The binder covered a mostly helical surface of an AAA family ATPase from Micrococcales, where nonpolar side chains lay among charged and polar ones, with a loop alongside. The target sequence may represent just one domain of the protein. All structures and binding outcomes described here came from computational prediction, and none was measured.

Target sequence: MRIAVSGAHATGKTTLIGDYLDERSGVEHVPDPFELVEHAASAPGFEEFAQQLLVSARTLSASTPGAARIIERTPLDFVAYLNALHDLGRTAHPAPDELVAVAEDALAHLDLWVVLPIEHRDPTAPGPDEDLPLRRAMNDALLELVDAADLARHTRVIEITGSRSERLRRLLAESG

Starting design, a 75-residue minibinder: SKKDQILQEFKFDLMSATLKIQSALVKKAEELHKEGIISKETLEEIRDIIAETFKKIRKTGIKKFAEALDKLPDN

The two are predicted to dock like this:
């Protein structure tokens, strides 16, 4: 089963993936493309998110049906970041249609798309260096993309909330 | 297919490389605007020209690469 976990920073993606991998053997873990980009010390802009989008899309497109993998983020996460930058007035344009099309095409390589929203009672405070307006704007943009998604017949999307153990239980149940 | 995989990799490489060049050119135009050498209106025109030009380069490049692949034997 090919699984990807989307969400803004500090929504528990890495923890959920780690817990899943502790319960399932033989699953390939693909980390957040942001962790693979060498210079992410400053606030990411259009170019950085666009390159991360392409890395994510390439990674999804390289998988085969029947592969067992869990991936941190989708290319739509980076479309959401690009749209969030625009919504905040930080860039002149939202995600270009070319990049949106690349991202949407890549999602056909998923069986299960898991979305972790920022919850109403967010118990985990992001660190003091976190871009809180961007985190919120990205979450809002991501949920709009989820609502508008025209997914392939074999691709399901689920939203997971709740405690750490409830989230893992839900993911294990939905992944079979 | 093998040809489909090669074409897909070319598409990703072309997009990644061209977006880097676009970003560098836009940053230079932004510097000229910040220094008062060009107007905001001129900056926006330069942004649009850069975006349109590289969109055409990607479209044409992908088309020509796909045509070249079709001429190779299916191995």
């Amino acid at each position: 089963m090919r699984i990807a976990v989307s969400g803004a920073h500090a929504t528990g993606k890495t923890t959920l993936i780690g817990d899943y991998l502790d319960e399932r053997s033989g699953v390939e873990h693909v980390p957040d493309p942001f962790e693979l980009v060498e210079h992410a010390a400053s606030a990411p802009g259009f170019e950085e998110f666009a390159q991360q989008l392409l890395v994510s899309a390439r990674t999804l497109s390289a998988s085969t049906p029947g592969a067992a993998r869990i991936i941190e983020r989708t290319p739509l996460d980076f479309v959401a970041y690009l749209n969030a930058l625009h919504d905040l007035g930080r860039t002149a344009h939202p995600a270009p249609d070319e990049l949106v099309a690349v991202a949407e095409d890549a999602l056909a390589h998923l069986d299960l798309w898991v979305v972790l929203p920022i919850e109403h009672r967010d118990p985990t405070a992001p660190g003091p260096d976190e871009d809180l307006p961007l985190r919120r704007a990205m979450n809002d943009a991501l949920l709009e993309l989820v609502d508008a998604a025209d997914l392939a017949r074999h691709t399901r999307v689920i939203e997971i909330t709740g405690s750490r153990s409830e989230r893992l239980r839900r993911l294990l149940a939905e992944s079979g | 297919s093998k040809k489909d995989q090669i074409l897909q990799e070319f598409k990703f490489d072309l997009m990644s490389a061209t977006l880097k060049i676009q970003s560098a050119l836009v940053k230079k135009a932004e510097e000229l605007h910040k220094e008062g050498i060009i107007s905001k209106e001129t900056l926006e025109e330069i942004r649009d020209i850069i975006a349109e030009t590289f969109k055409k380069i990607r479209k044409t490049g992908i088309k020509k690469f796909a045509e070249a692949l079709d001429k190779l034997p299916d191995n």

At the start, the binder's first helix made most of the contacts. Its Glu9 and Asp13 formed salt bridges with target Arg58, and Ser16 hydrogen-bonded to target Gln51, while Phe12, Met15 and Leu19 supplied nonpolar contact. On the second helix, the binder's own Arg58 paired with target Glu98.

Round 1 made three swaps in the binder, E9D, D13W and M15F, and gave a much poorer predicted binder. The pose changed, and both salt bridges to target Arg58 disappeared: Asp9 hydrogen-bonded to target His93 instead, and Trp13 found no lasting partner. Position 15 left target Leu54 and Val102 for Phe46, Glu47 and Ala50. Lost charge pairing and added bulk may both have displaced the helix.

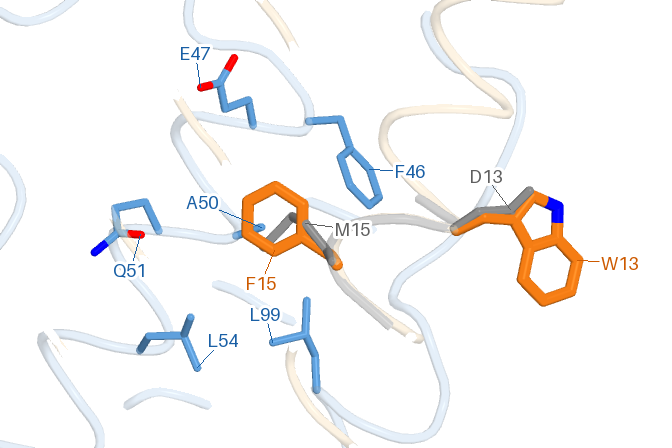
M15F and D13W near target Phe46, Glu47 and Leu54, with the old binder laid onto the new pose, old side chains gray, new ones orange and target residues blue. Dashes in these pictures mark polar contacts in a single prediction; only those that persist from model to model count as bonds in the text.

Round 2, Q8E with E9F, was computed to be unfavorable. Glu8 exchanged a marginal contact with target Ser61 for a hydrogen bond to His109, and binder Phe12 reached target Val102. Phe9 lay against target Arg58 and Ser61 but could not form a salt bridge, a loss the new contacts apparently did not offset.

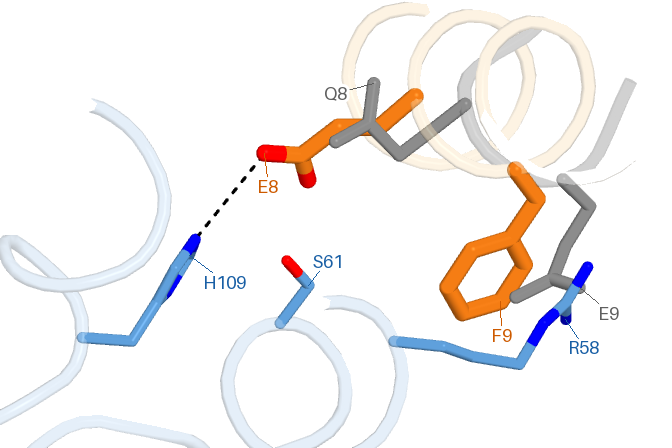
E9F and Q8E with target Arg58, Ser61 and His109.

In round 3, M15F, L19R and R47K were expected to reduce affinity sharply. The binder could not be placed reliably, so any explanation rested on the old contacts. Met15 had met target Leu54 and Val102, and Leu19 had met Leu99, nonpolar surroundings that would probably suit a charged arginine poorly. Binder Arg47 had only grazed target Ala92.

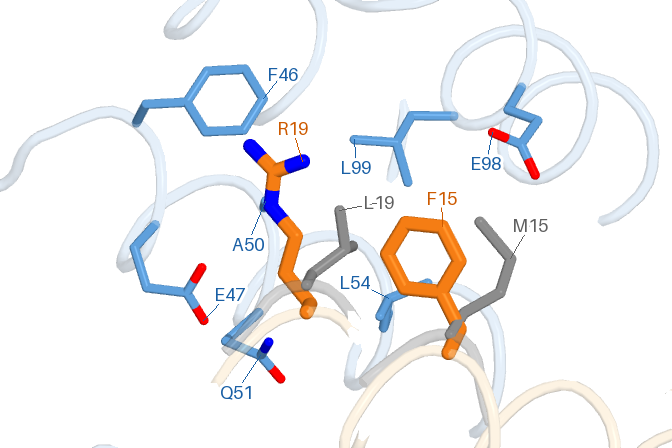
M15F and L19R laid onto the earlier pose, near target Phe46, Leu54 and Leu99.

Round 4 paired D13G with R58Q and was computed to be strongly unfavorable. No dependable pose emerged. The swaps removed the charges that had paired with target Arg58 and Glu98, one on each binder helix, and glycine may also have loosened the first helix.

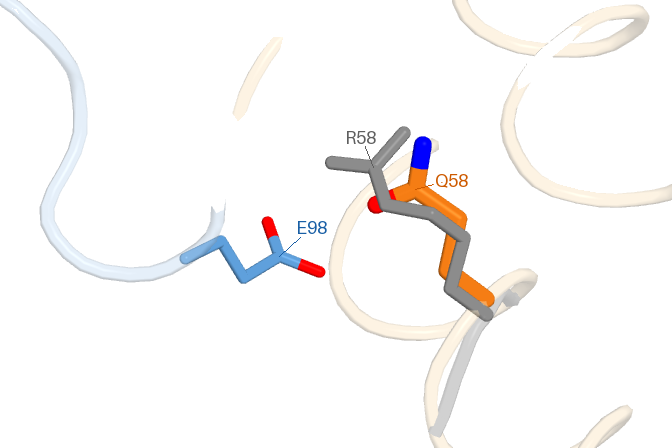
R58Q laid onto the earlier pose, with target Glu98.

D48L and K55E, in round 5, produced a far poorer predicted binder. Binder Asp48 and Lys55 had only brushed target His93 and Glu98. Now Leu48 rested on target Ala92, while Glu55 brought a negative charge close to Glu98. The pose shifted: binder Phe12 traded target Ala57 for Leu54, Leu19 gained Ala50, and Ser16 lost its hydrogen bonds to Gln51. Repulsion at Glu98 was a plausible cause.

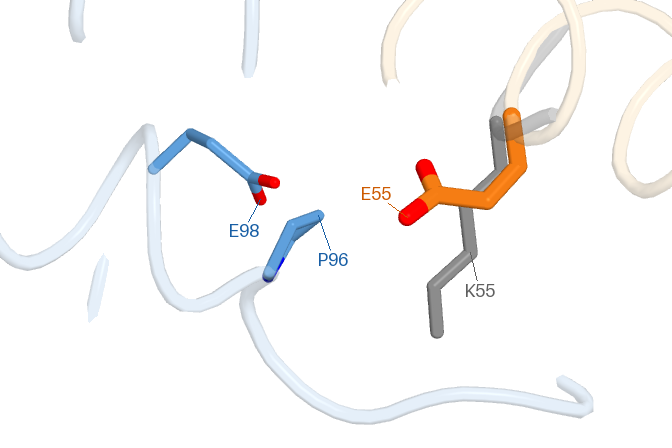
K55E near target Pro96 and Glu98, with the old binder laid onto the new pose.

Round 6 combined E9Q, K20A and R58Q, which were expected to reduce affinity greatly. The binder's position became uncertain. Glutamine could preserve neither the salt bridge to target Arg58 nor the one to Glu98, and alanine was probably too short to replace Lys20 against target Gln51.

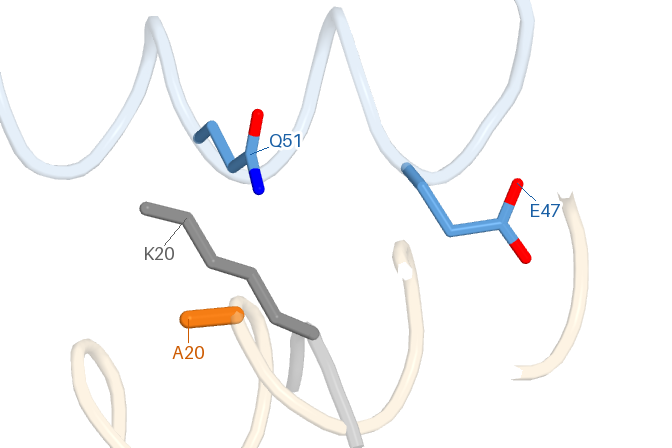
K20A with target Glu47 and Gln51.

The swaps of round 7, M15N, R47K and R58N, were computed to be highly unfavorable, and left no trustworthy pose. Short, polar asparagine seemed ill suited both to the nonpolar site at target Leu54 and Val102 and to replacing the arginine at Glu98. The lysine kept the charge of a residue with little target contact.

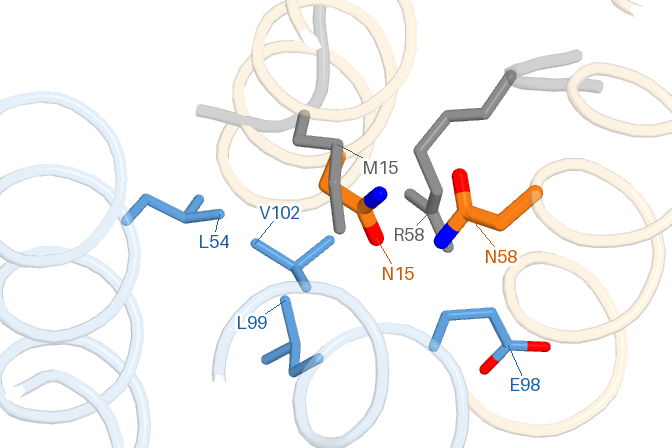
M15N and R58N with target Leu54, Glu98, Leu99 and Val102.

With E9R and R58L, round 8 yielded a much poorer predicted binder, which could not be positioned with confidence. In the earlier pose, Arg9 would have faced the like charge of target Arg58, and Leu58 would have left target Glu98 without its partner.

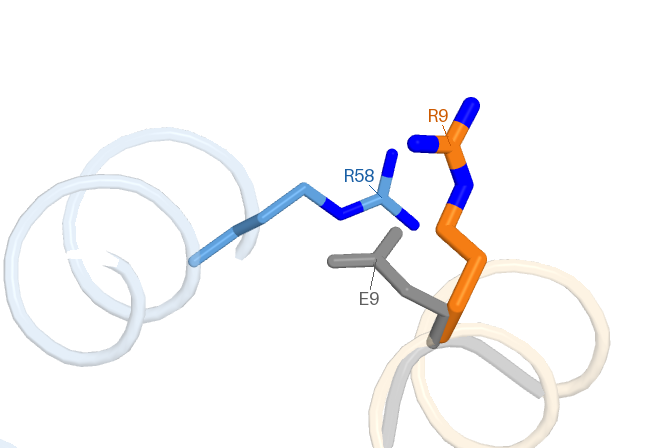
E9R laid onto the earlier pose, with target Arg58.

Round 9 introduced Q8L and F12L, which were expected to enhance affinity, and this variant became the best design so far. Leu8, like the glutamine before it, only skimmed target Ser61. Phe12 had touched target Ala57, Arg58 and Ser61, whereas Leu12 kept only Arg58. The contacts did not explain the gain, though leucine's good helix propensity or smaller size may have helped.

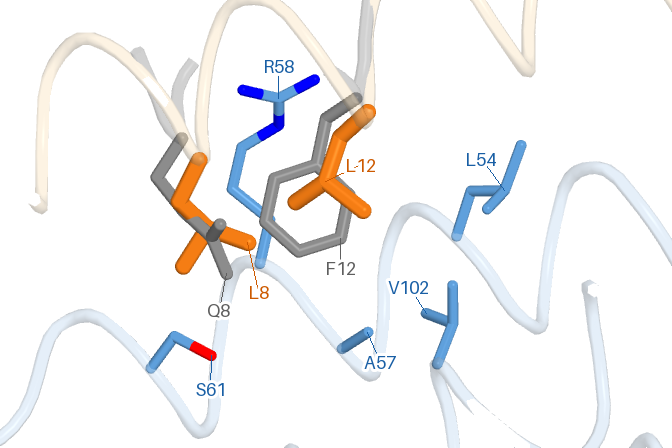
F12L and Q8L with target Ala57, Arg58 and Ser61.

Round 10 added D13Q and K20L to that design and was computed to be unfavorable. Leu20 kept the lysine's contact with target Gln51 and extended to Glu47. Gln13, however, had only a faint contact with target Arg58 in place of a salt bridge, which seemed the likelier cost.

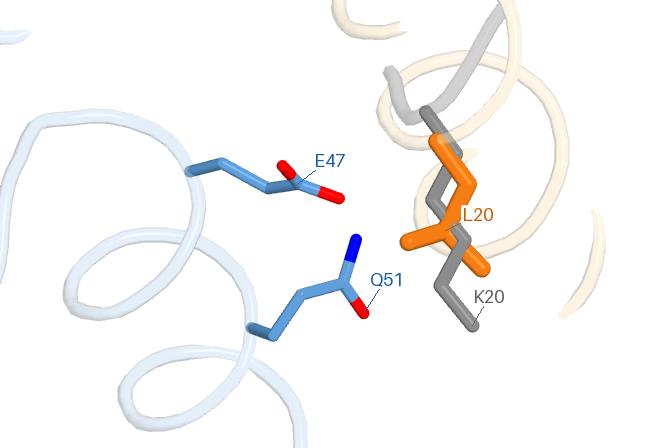
K20L with target Glu47 and Gln51.

In round 11, D13N, S16K and S23N made a far poorer predicted binder, with no reliable placement. Asn13 lacked the charge to pair with target Arg58, and a long lysine may not have fitted where Ser16 had hydrogen-bonded to Gln51. The third swap altered a residue that had rested against target Glu47.

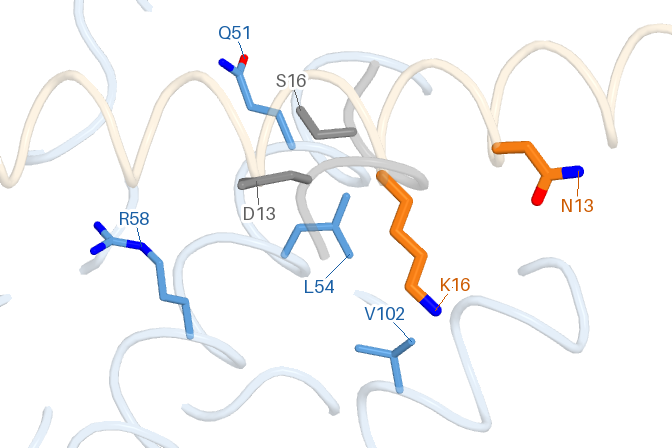
S16K and D13N with target Gln51, Leu54 and Arg58.

L19F with K55G, in round 12, was computed to be about neutral and was not kept. Leu19 had touched only target Leu99, while the larger ring also reached Phe46 and Pro96. Position 55 stayed at the fringe of target Glu98, and binder Lys20 and Arg58 added contact with Glu47 and Glu98, respectively. Glycine's cost to the helix might have cancelled a benefit from the ring.

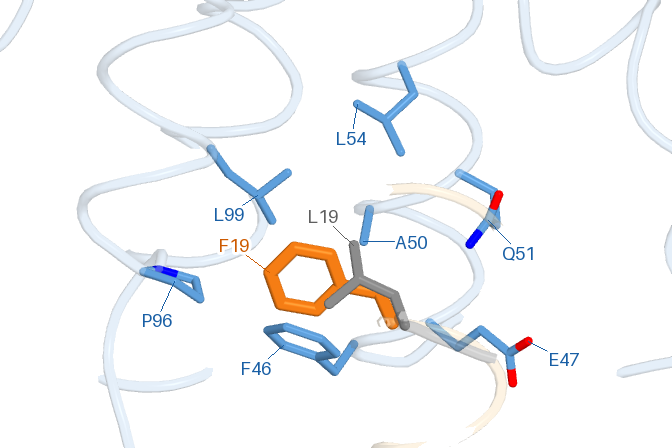
L19F with target Phe46, Pro96 and Leu99.

Round 13, S16D with K20N, was expected to reduce affinity substantially. Asp16 lay against target Leu54 without the serine's hydrogen bonds to Gln51, and Asn20 lost touch with the target. Binder Leu8 settled against target Ser61, and Leu12 gained a backbone hydrogen bond to target Arg58, but these apparently did not make up for releasing Gln51.

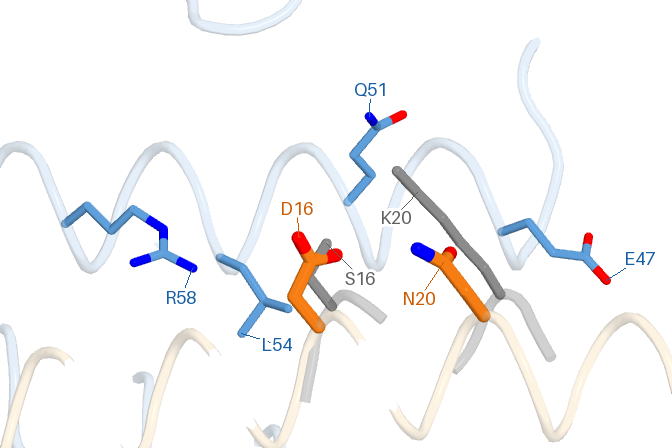
S16D and K20N with target Glu47, Gln51 and Leu54.

Round 14 brought together E9D, L19F and A51M, giving a better predicted binder that became the best design so far. In the round 9 design, Glu9 had kept only slight contact with target Arg58, and Asp9 restored the salt bridge. Phe19 again spread from target Leu99 to Phe46 and Pro96. Met51 reached target His93, where alanine had made no steady contact, and binder Arg47 settled against target Ala92. Any of the swaps could have contributed, since none was tested alone.

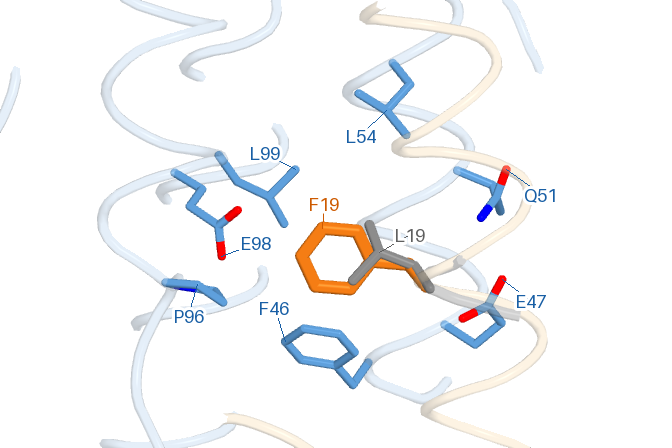
L19F with target Phe46, Pro96, Glu98 and Leu99.

In round 15, V26T and K59E were expected to leave affinity essentially unchanged and were not kept. Neither binder position had steady contact with the target before or after, which probably explained the indifference.

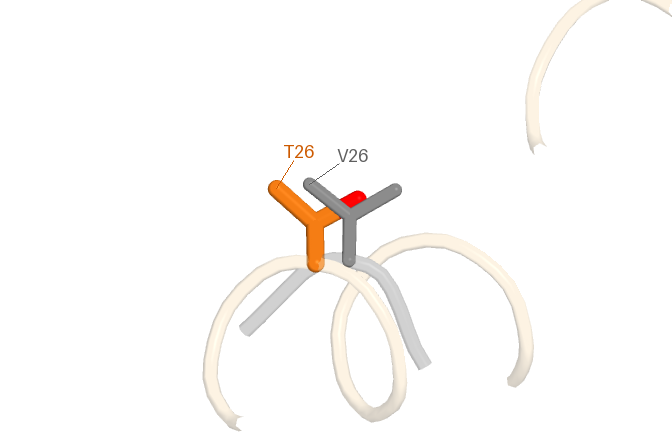
V26T, with no target residue close enough to be drawn.

The round 14 design was the best overall, carrying Q8L, E9D, F12L, L19F and A51M. It was a far better predicted binder than the start, with a confidently modelled interface.

Final sequence: SKKDQILLDFKLDLMSATFKIQSALVKKAEELHKEGIISKETLEEIRDIIMETFKKIRKTGIKKFAEALDKLPDN

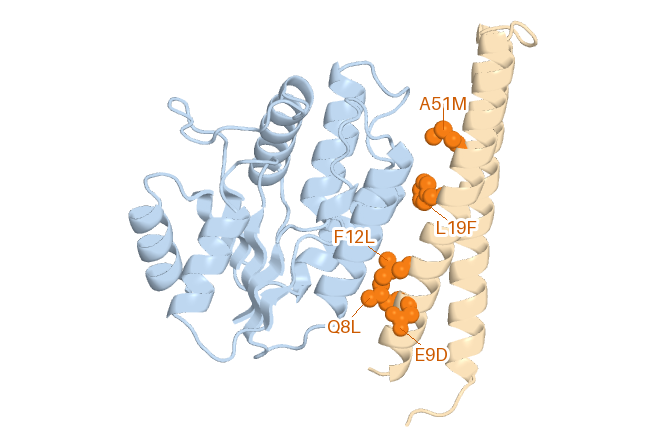
The whole final complex, with the target pale blue, the binder pale orange and side chains that differ from the start shown as orange spheres.

Because swaps always came in groups, the preferences at single positions remained inferences. The predictions favored acidic side chains at binder positions 9 and 13 facing target Arg58, with leucine at 12 beside them, and arginine at binder position 58 facing target Glu98. They favored a small hydrogen-bonding serine at 16 for target Gln51, with Lys20 and Ser23 along the target's Glu47 and Gln51 edge. Nonpolar contact came from Met15 against target Leu54, Leu99 and Val102, and from Phe19 against Phe46, Pro96 and Leu99. Binder Met51 and Arg47 covered the target loop at His93 and Ala92.

The predictions argued against removing the salt bridges, bringing like charges near target Arg58 or Glu98, and putting a larger, charged residue at binder position 16. Variants with phenylalanine or asparagine at 15, or arginine at 19, also fared badly, and extra contact elsewhere did not rescue designs that had given up their polar pairings.